# Substitutions in a nanobody against a Pseudomonas VapC toxin

The target was a Pseudomonas VapC family toxin from a type II toxin-antitoxin system.

Target sequence: MKYLLDTHLLAWAMIDSPKLSNRARAIIMEPSNTLYFSVVSLWELAIKGRVDQVGISAAELREELLAAGYEELPIIAAHTLGVATLPPIHRDPFDRLLIATAASYMGGMTLLTHDATVAQYASTIVHV

Starting nanobody, numbered sequentially along the chain: EVQLVESGGGLVQAGGSLRLSCVASGITSIVRMFAWYRQPPGNERDWVATIMGGTTLYADSVKGRFTVSRDNAKNTLYLQMNSLEPEDTATYYCWDKKEKIWGQGTLVTVSS

Computed backbone of the complex, before any changes:
Amino acid sequence: MKYLLDTHLLAWAMIDSPKLSNRARAIIMEPSNTLYFSVVSLWELAIKGRVDQVGISAAELREELLAAGYEELPIIAAHTLGVATLPPIHRDPFDRLLIATAASYMGGMTLLTHDATVAQYASTIVHV
Amino acid sequence: EVQLVESGGGLVQAGGSLRLSCVASGITSIVRMFAWYRQPPGNERDWVATIMGGTTLYADSVKGRFTVSRDNAKNTLYLQMNSLEPEDTATYYCWDKKEKIWGQGTLVTVSS
Repeated sequence: MKYLLDTHLLAWAMIDSPKLSNRARAIIMEPSNTLYFSVVSLWELAIKGRVDQVGISAAELREELLAAGYEELPIIAAHTLGVATLPPIHRDPFDRLLIATAASYMGGMTLLTHDATVAQYASTIVHV
Repeated sequence: EVQLVESGGGLVQAGGSLRLSCVASGITSIVRMFAWYRQPPGNERDWVATIMGGTTLYADSVKGRFTVSRDNAKNTLYLQMNSLEPEDTATYYCWDKKEKIWGQGTLVTVSS
């Protein structure tokens, strides 16, 4: 079971935030699951600072994620080209790139998201 | 280099308690995920519990009876096992998710 986490979930997991739902915790803490982050989330944090309760830089988030055993995904052309095929349900370019990234993986990858709007893109996206 | 050493196993009567320890040398991150597994005689390893930071998760078969905890100052994980049953007889292993390594295991035998 392969899960790509959105930026909020990554930050919340690294600080053990009460905002992280019980469903999200169960998935993250299941030992057989492989957890991924995209460098898109590091870029989002560097530009937007969207996780305002976390005093963590993009570099620190990356170090903590790697130390916790998350796998890093680079951005590749297939991810970026896939964004153009997404209907205009959600406007955030970072989330759109995460959706396209998860959809590109042949072995299956589930996007975990805190955002119900993102989950509308496919039944394989899990809202937590 | 990460090394895991379990201890605290032994023979105990049904209804009894044991506390297992896992010394996790070489680990500095408090958010690193560790798990306890057990392998009953003649069976595969089964997941028991997970700890990551201050959050714990348990298999249904052990909920309410087992408690996992962590002493960061000693780099030690604990599994407190209460109300033990013969079905809990197994070799118990500590597991580090990041490096995907196991300890050597500690045998728990629960007699009826």

All structures and binding effects here are computed estimates that await experimental confirmation.

## Threonine 50 to proline, methionine 52 to phenylalanine

Changing threonine 50 to proline and methionine 52 to phenylalanine was predicted to weaken binding. In the starting design, which remained the template, both CDR2 residues lay against target Met29, and binder Met52 also touched target Ile28. The variant could not be placed reliably, so its contacts offered no explanation.

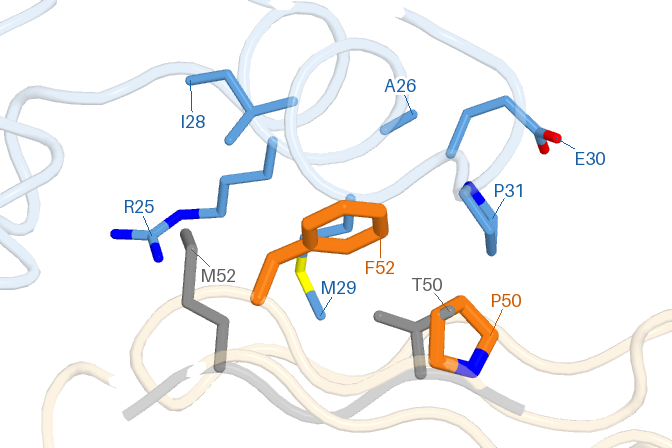
Proline 50 and phenylalanine 52 overlaid on the template's pose near target Ile28, Met29 and Pro31, with old side chains gray, new ones orange and target residues blue. These views use one predicted model apiece and draw its polar contacts as dashes; some don't hold up in repeat predictions, and the text doesn't count them.

## Glycine 54 to leucine, lysine 98 to serine

For glycine 54 to leucine with lysine 98 to serine, the computed verdict was an impaired binder. Binder Gly54 had only grazed target Asp16, whereas Lys98 in CDR3 had hydrogen-bonded to the backbone of target Leu66. No dependable pose emerged, but serine may have been too short to keep that bond.

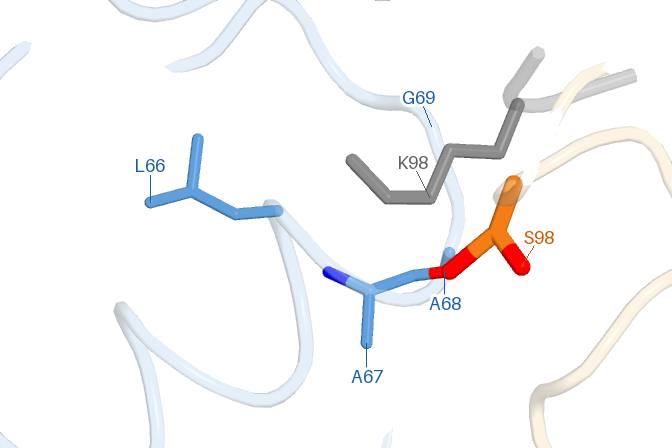
Lysine 98 to serine, beside target Leu66, Ala67 and Gly69.

## Methionine 52 to phenylalanine, glycine 53 to lysine

With methionine 52 to phenylalanine and glycine 53 to lysine, the predicted interface was better than the template's. The new ring kept methionine's contact with target Met29 and exchanged Ile28 for Met14 and Ala68. Binder Gly53 had lacked a steady partner, but lysine bonded to the backbone of target Met14 and formed a salt bridge with target Glu64.

An aromatic ring suits a nonpolar patch, and a positive amine suits a nearby carboxylate, so either could have helped. Both were carried forward.

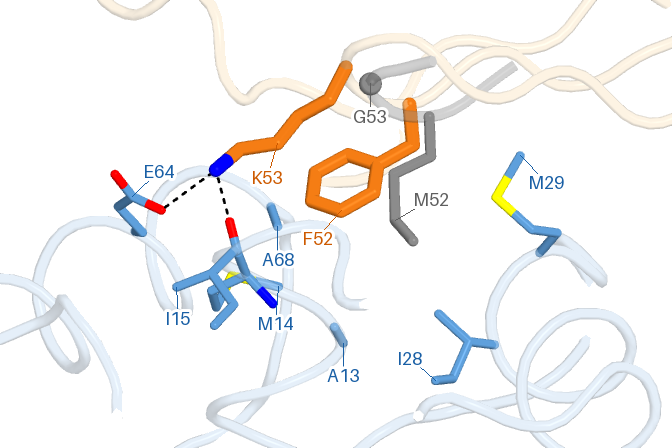
Methionine 52 to phenylalanine and glycine 53 to lysine, among target Met14, Met29, Glu64 and Ala68.

## Threonine 56 to asparagine, leucine 57 to proline

In the modelled complex, the variant with threonine 56 to asparagine and leucine 57 to proline bound far less favorably than the template. Binder Leu57 had rested on target Met29, which binder Thr56 scarcely reached. Proline might have distorted this end of CDR2, although the pose was too uncertain to tell.

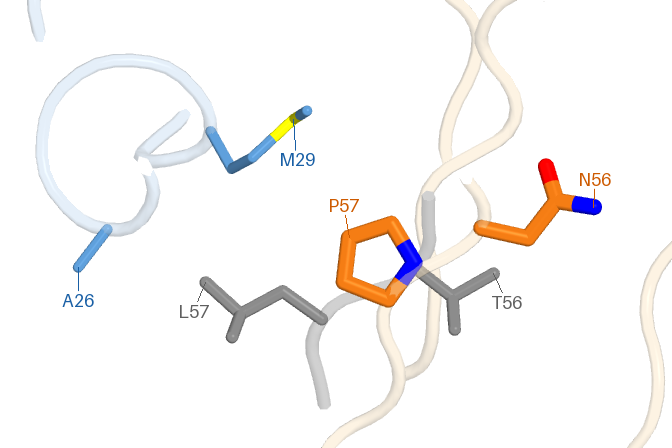
Threonine 56 to asparagine and leucine 57 to proline, near target Ala26 and Met29.

## Threonine 56 to tyrosine, lysine 97 to tryptophan

Changing threonine 56 to tyrosine and lysine 97 to tryptophan was expected to weaken binding greatly. Binder position 56 was peripheral, but Lys97 in CDR3 had bonded to the backbone of target Pro31 and Asn33. A rigid indole may be a poor replacement for that flexible amine, though no reliable structure confirmed this.

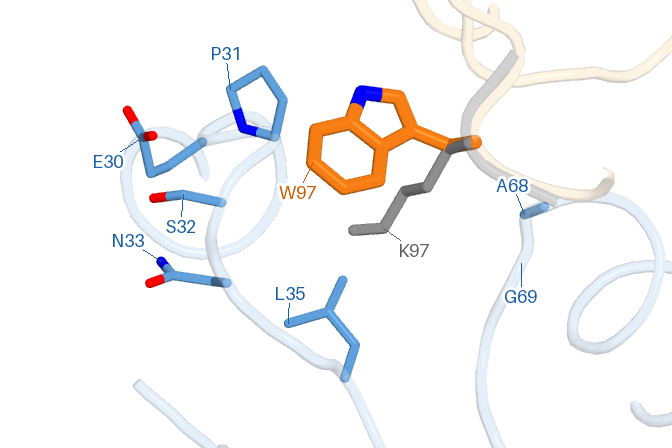
Lysine 97 to tryptophan, overlaid on the template's pose near target Pro31 and Asn33.

## Valine 31 to histidine, glycine 54 to serine

Valine 31 to histidine with glycine 54 to serine gave a predicted improvement. In CDR1, Val31 had leaned on target Glu64 and Ala67; histidine stayed against Glu64 and hydrogen-bonded to it. In CDR2, serine bonded to target Asp16, where glycine had made no lasting contact.

Each substitution thus offered a donor to an acidic side chain, a plausible source of the gain. Both entered the template.

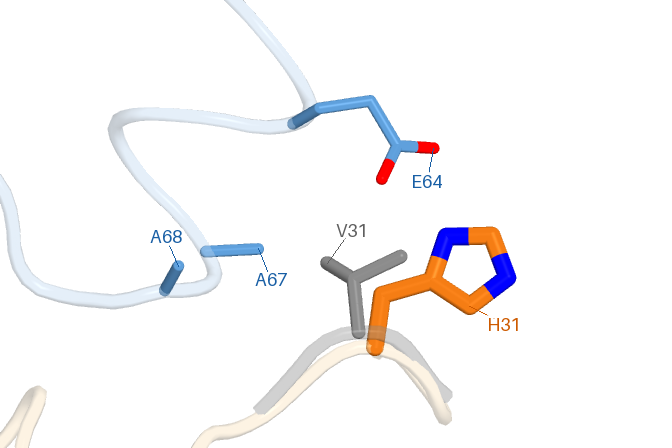
Valine 31 to histidine, beside target Glu64 and Ala67.

## Threonine 50 to valine, tryptophan 95 to leucine

The computed interface for threonine 50 to valine with tryptophan 95 to leucine was worse than the template's. Valine touched target Met29 and Pro31 but lacked the hydroxyl that had bonded to the Met29 backbone. In CDR3, leucine lost tryptophan's contact with target Pro31, and Lys98 lost its backbone bond. These losses apparently outweighed gains that included a bond from binder Trp47 to target Glu30.

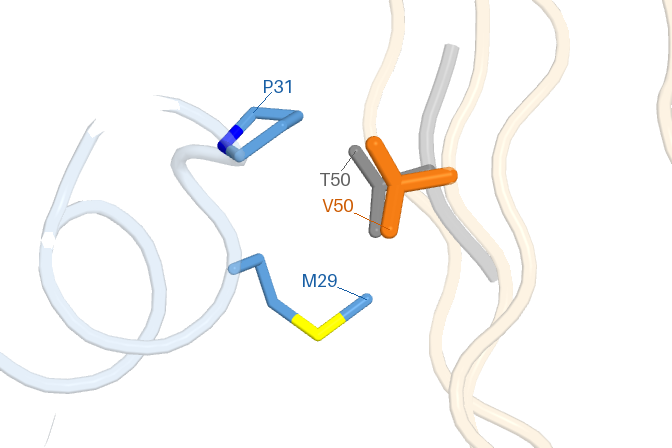
Threonine 50 to valine, beside target Met29 and Pro31.

## Serine 54 to tyrosine, lysine 97 to methionine

Modelled with serine 54 to tyrosine and lysine 97 to methionine, the nanobody bound far less favorably. Its placement was unresolved. Methionine could not donate lysine's hydrogen bonds to the target backbone, and tyrosine was perhaps too large to reproduce serine's bond to target Asp16.

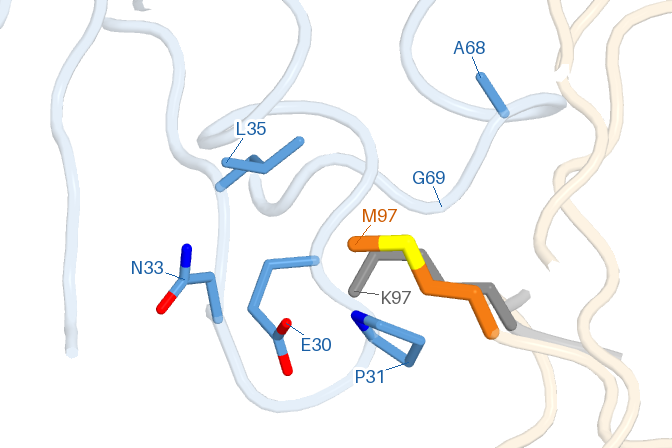
Lysine 97 to methionine, near target Pro31, Asn33 and Leu35.

## Serine 54 to glycine, threonine 56 to proline

Reverting serine 54 to glycine while changing threonine 56 to proline was predicted to weaken binding. The bond to target Asp16 disappeared. Proline, like threonine, hardly touched target Met29, but binder Phe52 and Thr55 both lost their packing there, suggesting that the loop had been disturbed.

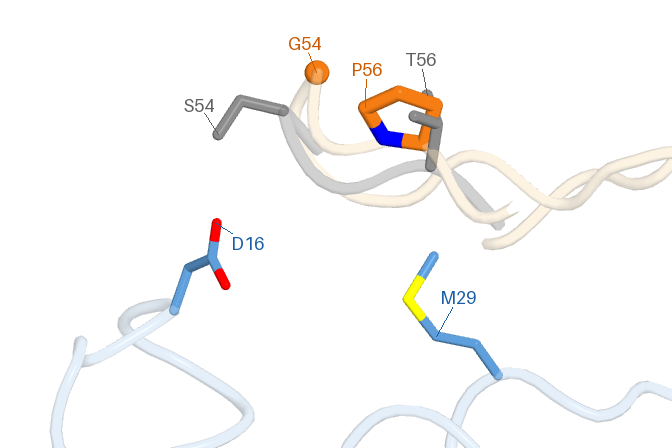
Serine 54 to glycine and threonine 56 to proline, near target Asp16 and Met29.

## Threonine 50 to tryptophan, lysine 97 to valine

For threonine 50 to tryptophan with lysine 97 to valine, the computed verdict was a severely impaired binder. No convincing pose was found. Tryptophan may have crowded target Met29, where threonine had fitted, while valine had no amine for the backbone of target Pro31 and Asn33.

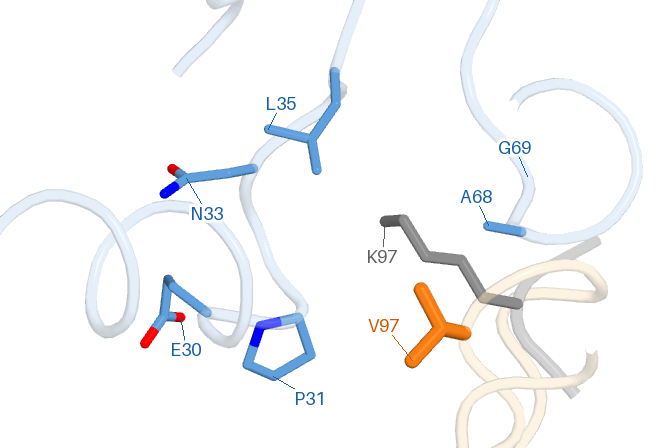
Lysine 97 to valine, near target Pro31, Asn33 and Leu35.

## Threonine 50 to proline, leucine 57 to alanine

With threonine 50 to proline and leucine 57 to alanine, the predicted interface was better than the template's. Proline gave up threonine's backbone bond but nestled against target Met29 and Pro31, while alanine largely withdrew from Met29. Binder framework residue Trp47 gained packing and a hydrogen bond with target Glu30, and binder Lys97 lost its bond to target Pro31.

Both substitutions were kept. The same proline had appeared in an earlier losing variant, so its value probably depended on its neighbors, or alanine supplied the gain.

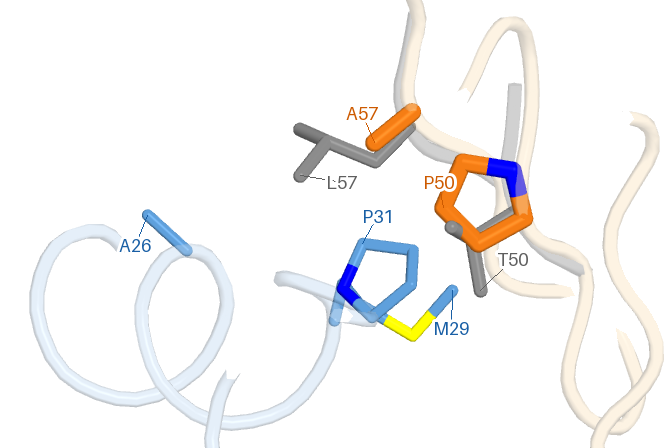
Threonine 50 to proline and leucine 57 to alanine, near target Ala26, Met29 and Pro31.

## Proline 50 to asparagine, threonine 56 to valine

In the modelled complex, proline 50 to asparagine with threonine 56 to valine made binding far less favorable. Asparagine bonded to the backbone of target Met29 but lost proline's packing, and binder Trp47 let go of target Glu30. Valine remained marginal. The restored hydrogen bond seemed insufficient to pay for the lost fit.

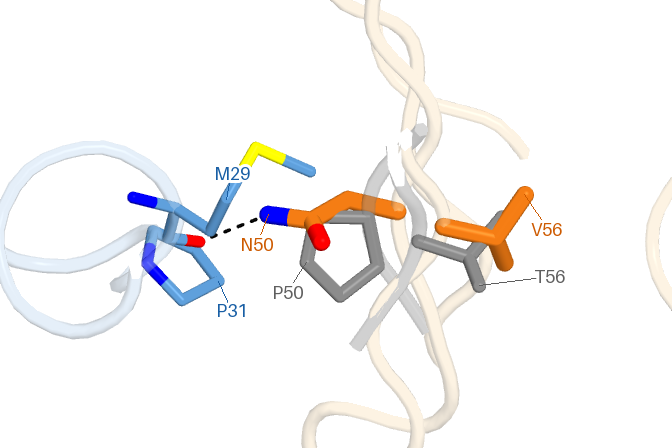
Proline 50 to asparagine and threonine 56 to valine, beside target Met29 and Pro31.

## Arginine 32 to serine, lysine 53 to histidine

Changing arginine 32 to serine and lysine 53 to histidine was expected to weaken binding sharply. CDR1 position 32 only brushed target Ala67 in either form. Histidine, shorter and mostly neutral, lost lysine's salt bridge to target Glu64 and its bond to target Met14, the likelier cause. The nanobody also shifted, and its Lys98 lost the bond to target Leu66.

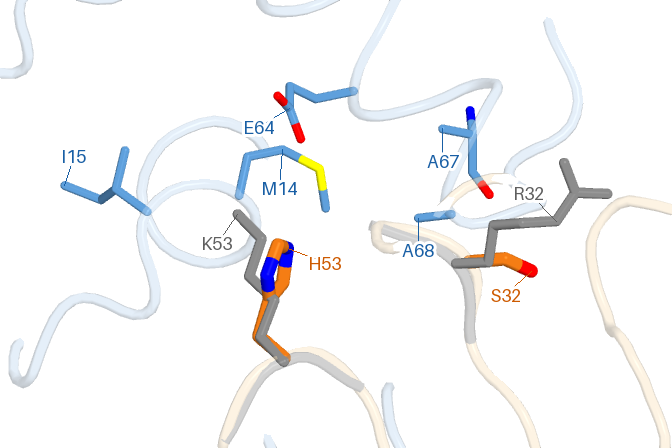
Arginine 32 to serine and lysine 53 to histidine, near target Met14, Glu64 and Ala67.

## Serine 54 to phenylalanine, threonine 55 to isoleucine

Serine 54 to phenylalanine with threonine 55 to isoleucine gave a large predicted impairment. Isoleucine extended threonine's packing from target Met29 to Asp16 and Arg25, but phenylalanine found no stable partner. The hydrogen bonds from binder positions 54 and 31 vanished, and nonpolar contact with charged residues was probably poor compensation.

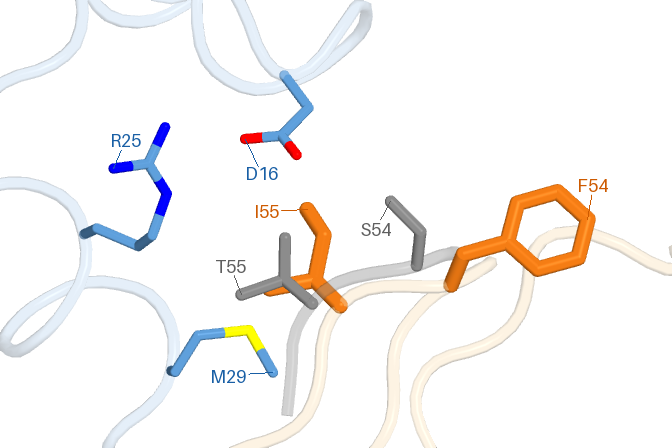
Serine 54 to phenylalanine and threonine 55 to isoleucine, near target Asp16, Arg25 and Met29.

## Proline 50 to arginine, threonine 56 to leucine

The computed interface for proline 50 to arginine with threonine 56 to leucine was far worse than the template's. No trustworthy pose resulted. Binder Thr56 had made little contact, so suspicion fell on placing a long, charged side chain where proline had met nonpolar target Met29 and Pro31.

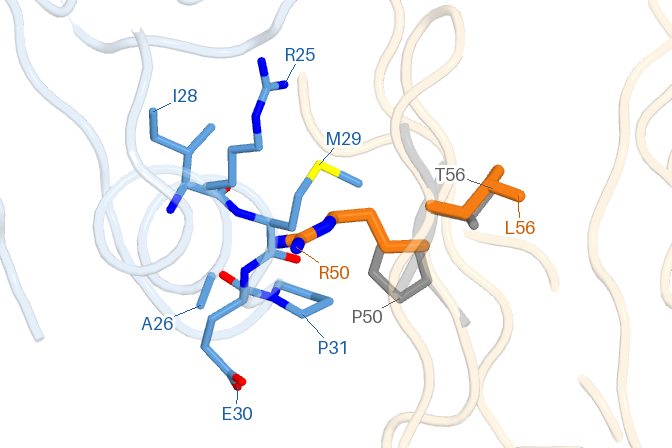
Proline 50 to arginine and threonine 56 to leucine, overlaid on the template's pose near target Met29 and Pro31.

## Threonine 55 to tryptophan, lysine 98 to leucine

Modelled with threonine 55 to tryptophan and lysine 98 to leucine, the nanobody bound far less favorably. Tryptophan spread beyond target Met29 onto Ala13, Leu20, Arg25 and Ile28, and bonded to Asp16. Leucine still touched target Ala67 but lost the bond to Leu66. That loss may have mattered, though the contacts did not readily explain so large a decline.

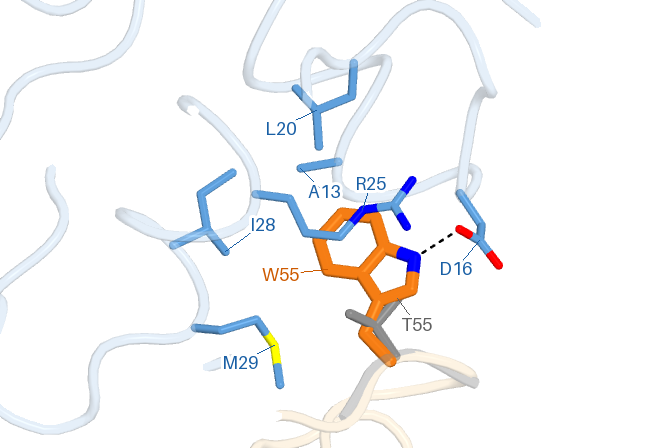
Threonine 55 to tryptophan, among target Ala13, Asp16, Leu20, Arg25, Ile28 and Met29.

## Proline 50 to phenylalanine, threonine 55 to valine

Changing proline 50 to phenylalanine and threonine 55 to valine was predicted to weaken binding greatly. Both original residues had rested on target Met29. The variant's position was uncertain, but crowding by the ring would fit the other results with bulky residues at binder position 50.

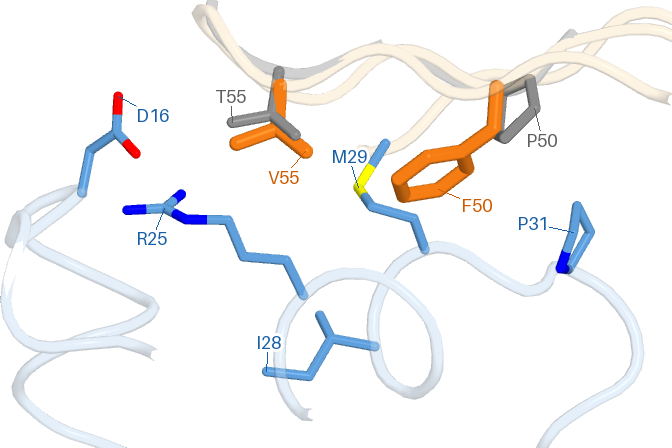
Proline 50 to phenylalanine and threonine 55 to valine, overlaid on the template's pose near target Asp16, Met29 and Pro31.

## The resulting design and what the target favors

The best design arose from threonine 50 to proline with leucine 57 to alanine, and also carried His31, Phe52, Lys53 and Ser54. Its predicted binding was far better than the starting nanobody's, with a confidently modelled interface.

Final sequence: EVQLVESGGGLVQAGGSLRLSCVASGITSIHRMFAWYRQPPGNERDWVAPIFKSTTAYADSVKGRFTVSRDNAKNTLYLQMNSLEPEDTATYYCWDKKEKIWGQGTLVTVSS

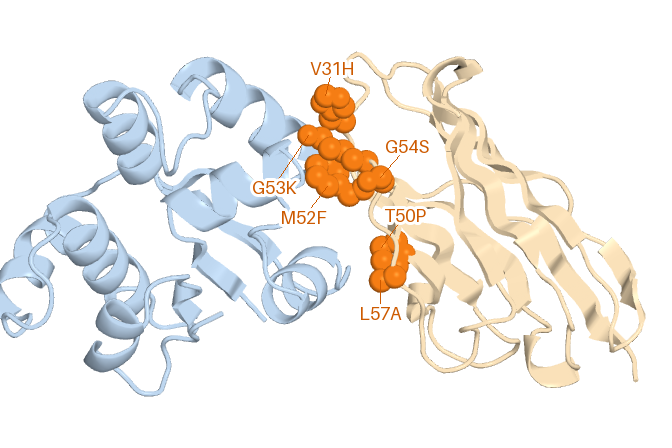
The final complex, with the target pale blue, the binder pale orange and the substituted side chains as orange spheres.

The predictions favored close packing around target Met29 and Pro31, supplied by a compact Pro50, an aromatic Phe52 and the binder's original Met33, Tyr37, Trp47 and Thr55. Alanine sufficed at binder position 57.

Around that patch, they favored donors and positive charges facing the target's acids: binder His31 and Lys53 for Glu64, Ser54 for Asp16, Trp47 for Glu30 and Lys100 for Glu71. Binder lysines 53, 97 and 98 also reached the target backbone.

Because substitutions came in pairs, individual effects remained inferences. Within that limit, the predictions argued against replacing those three lysines, putting bulky side chains at binder positions 50 or 54, introducing proline at 56 or 57, or trading the surrounding hydrogen bonds for extra hydrophobic surface.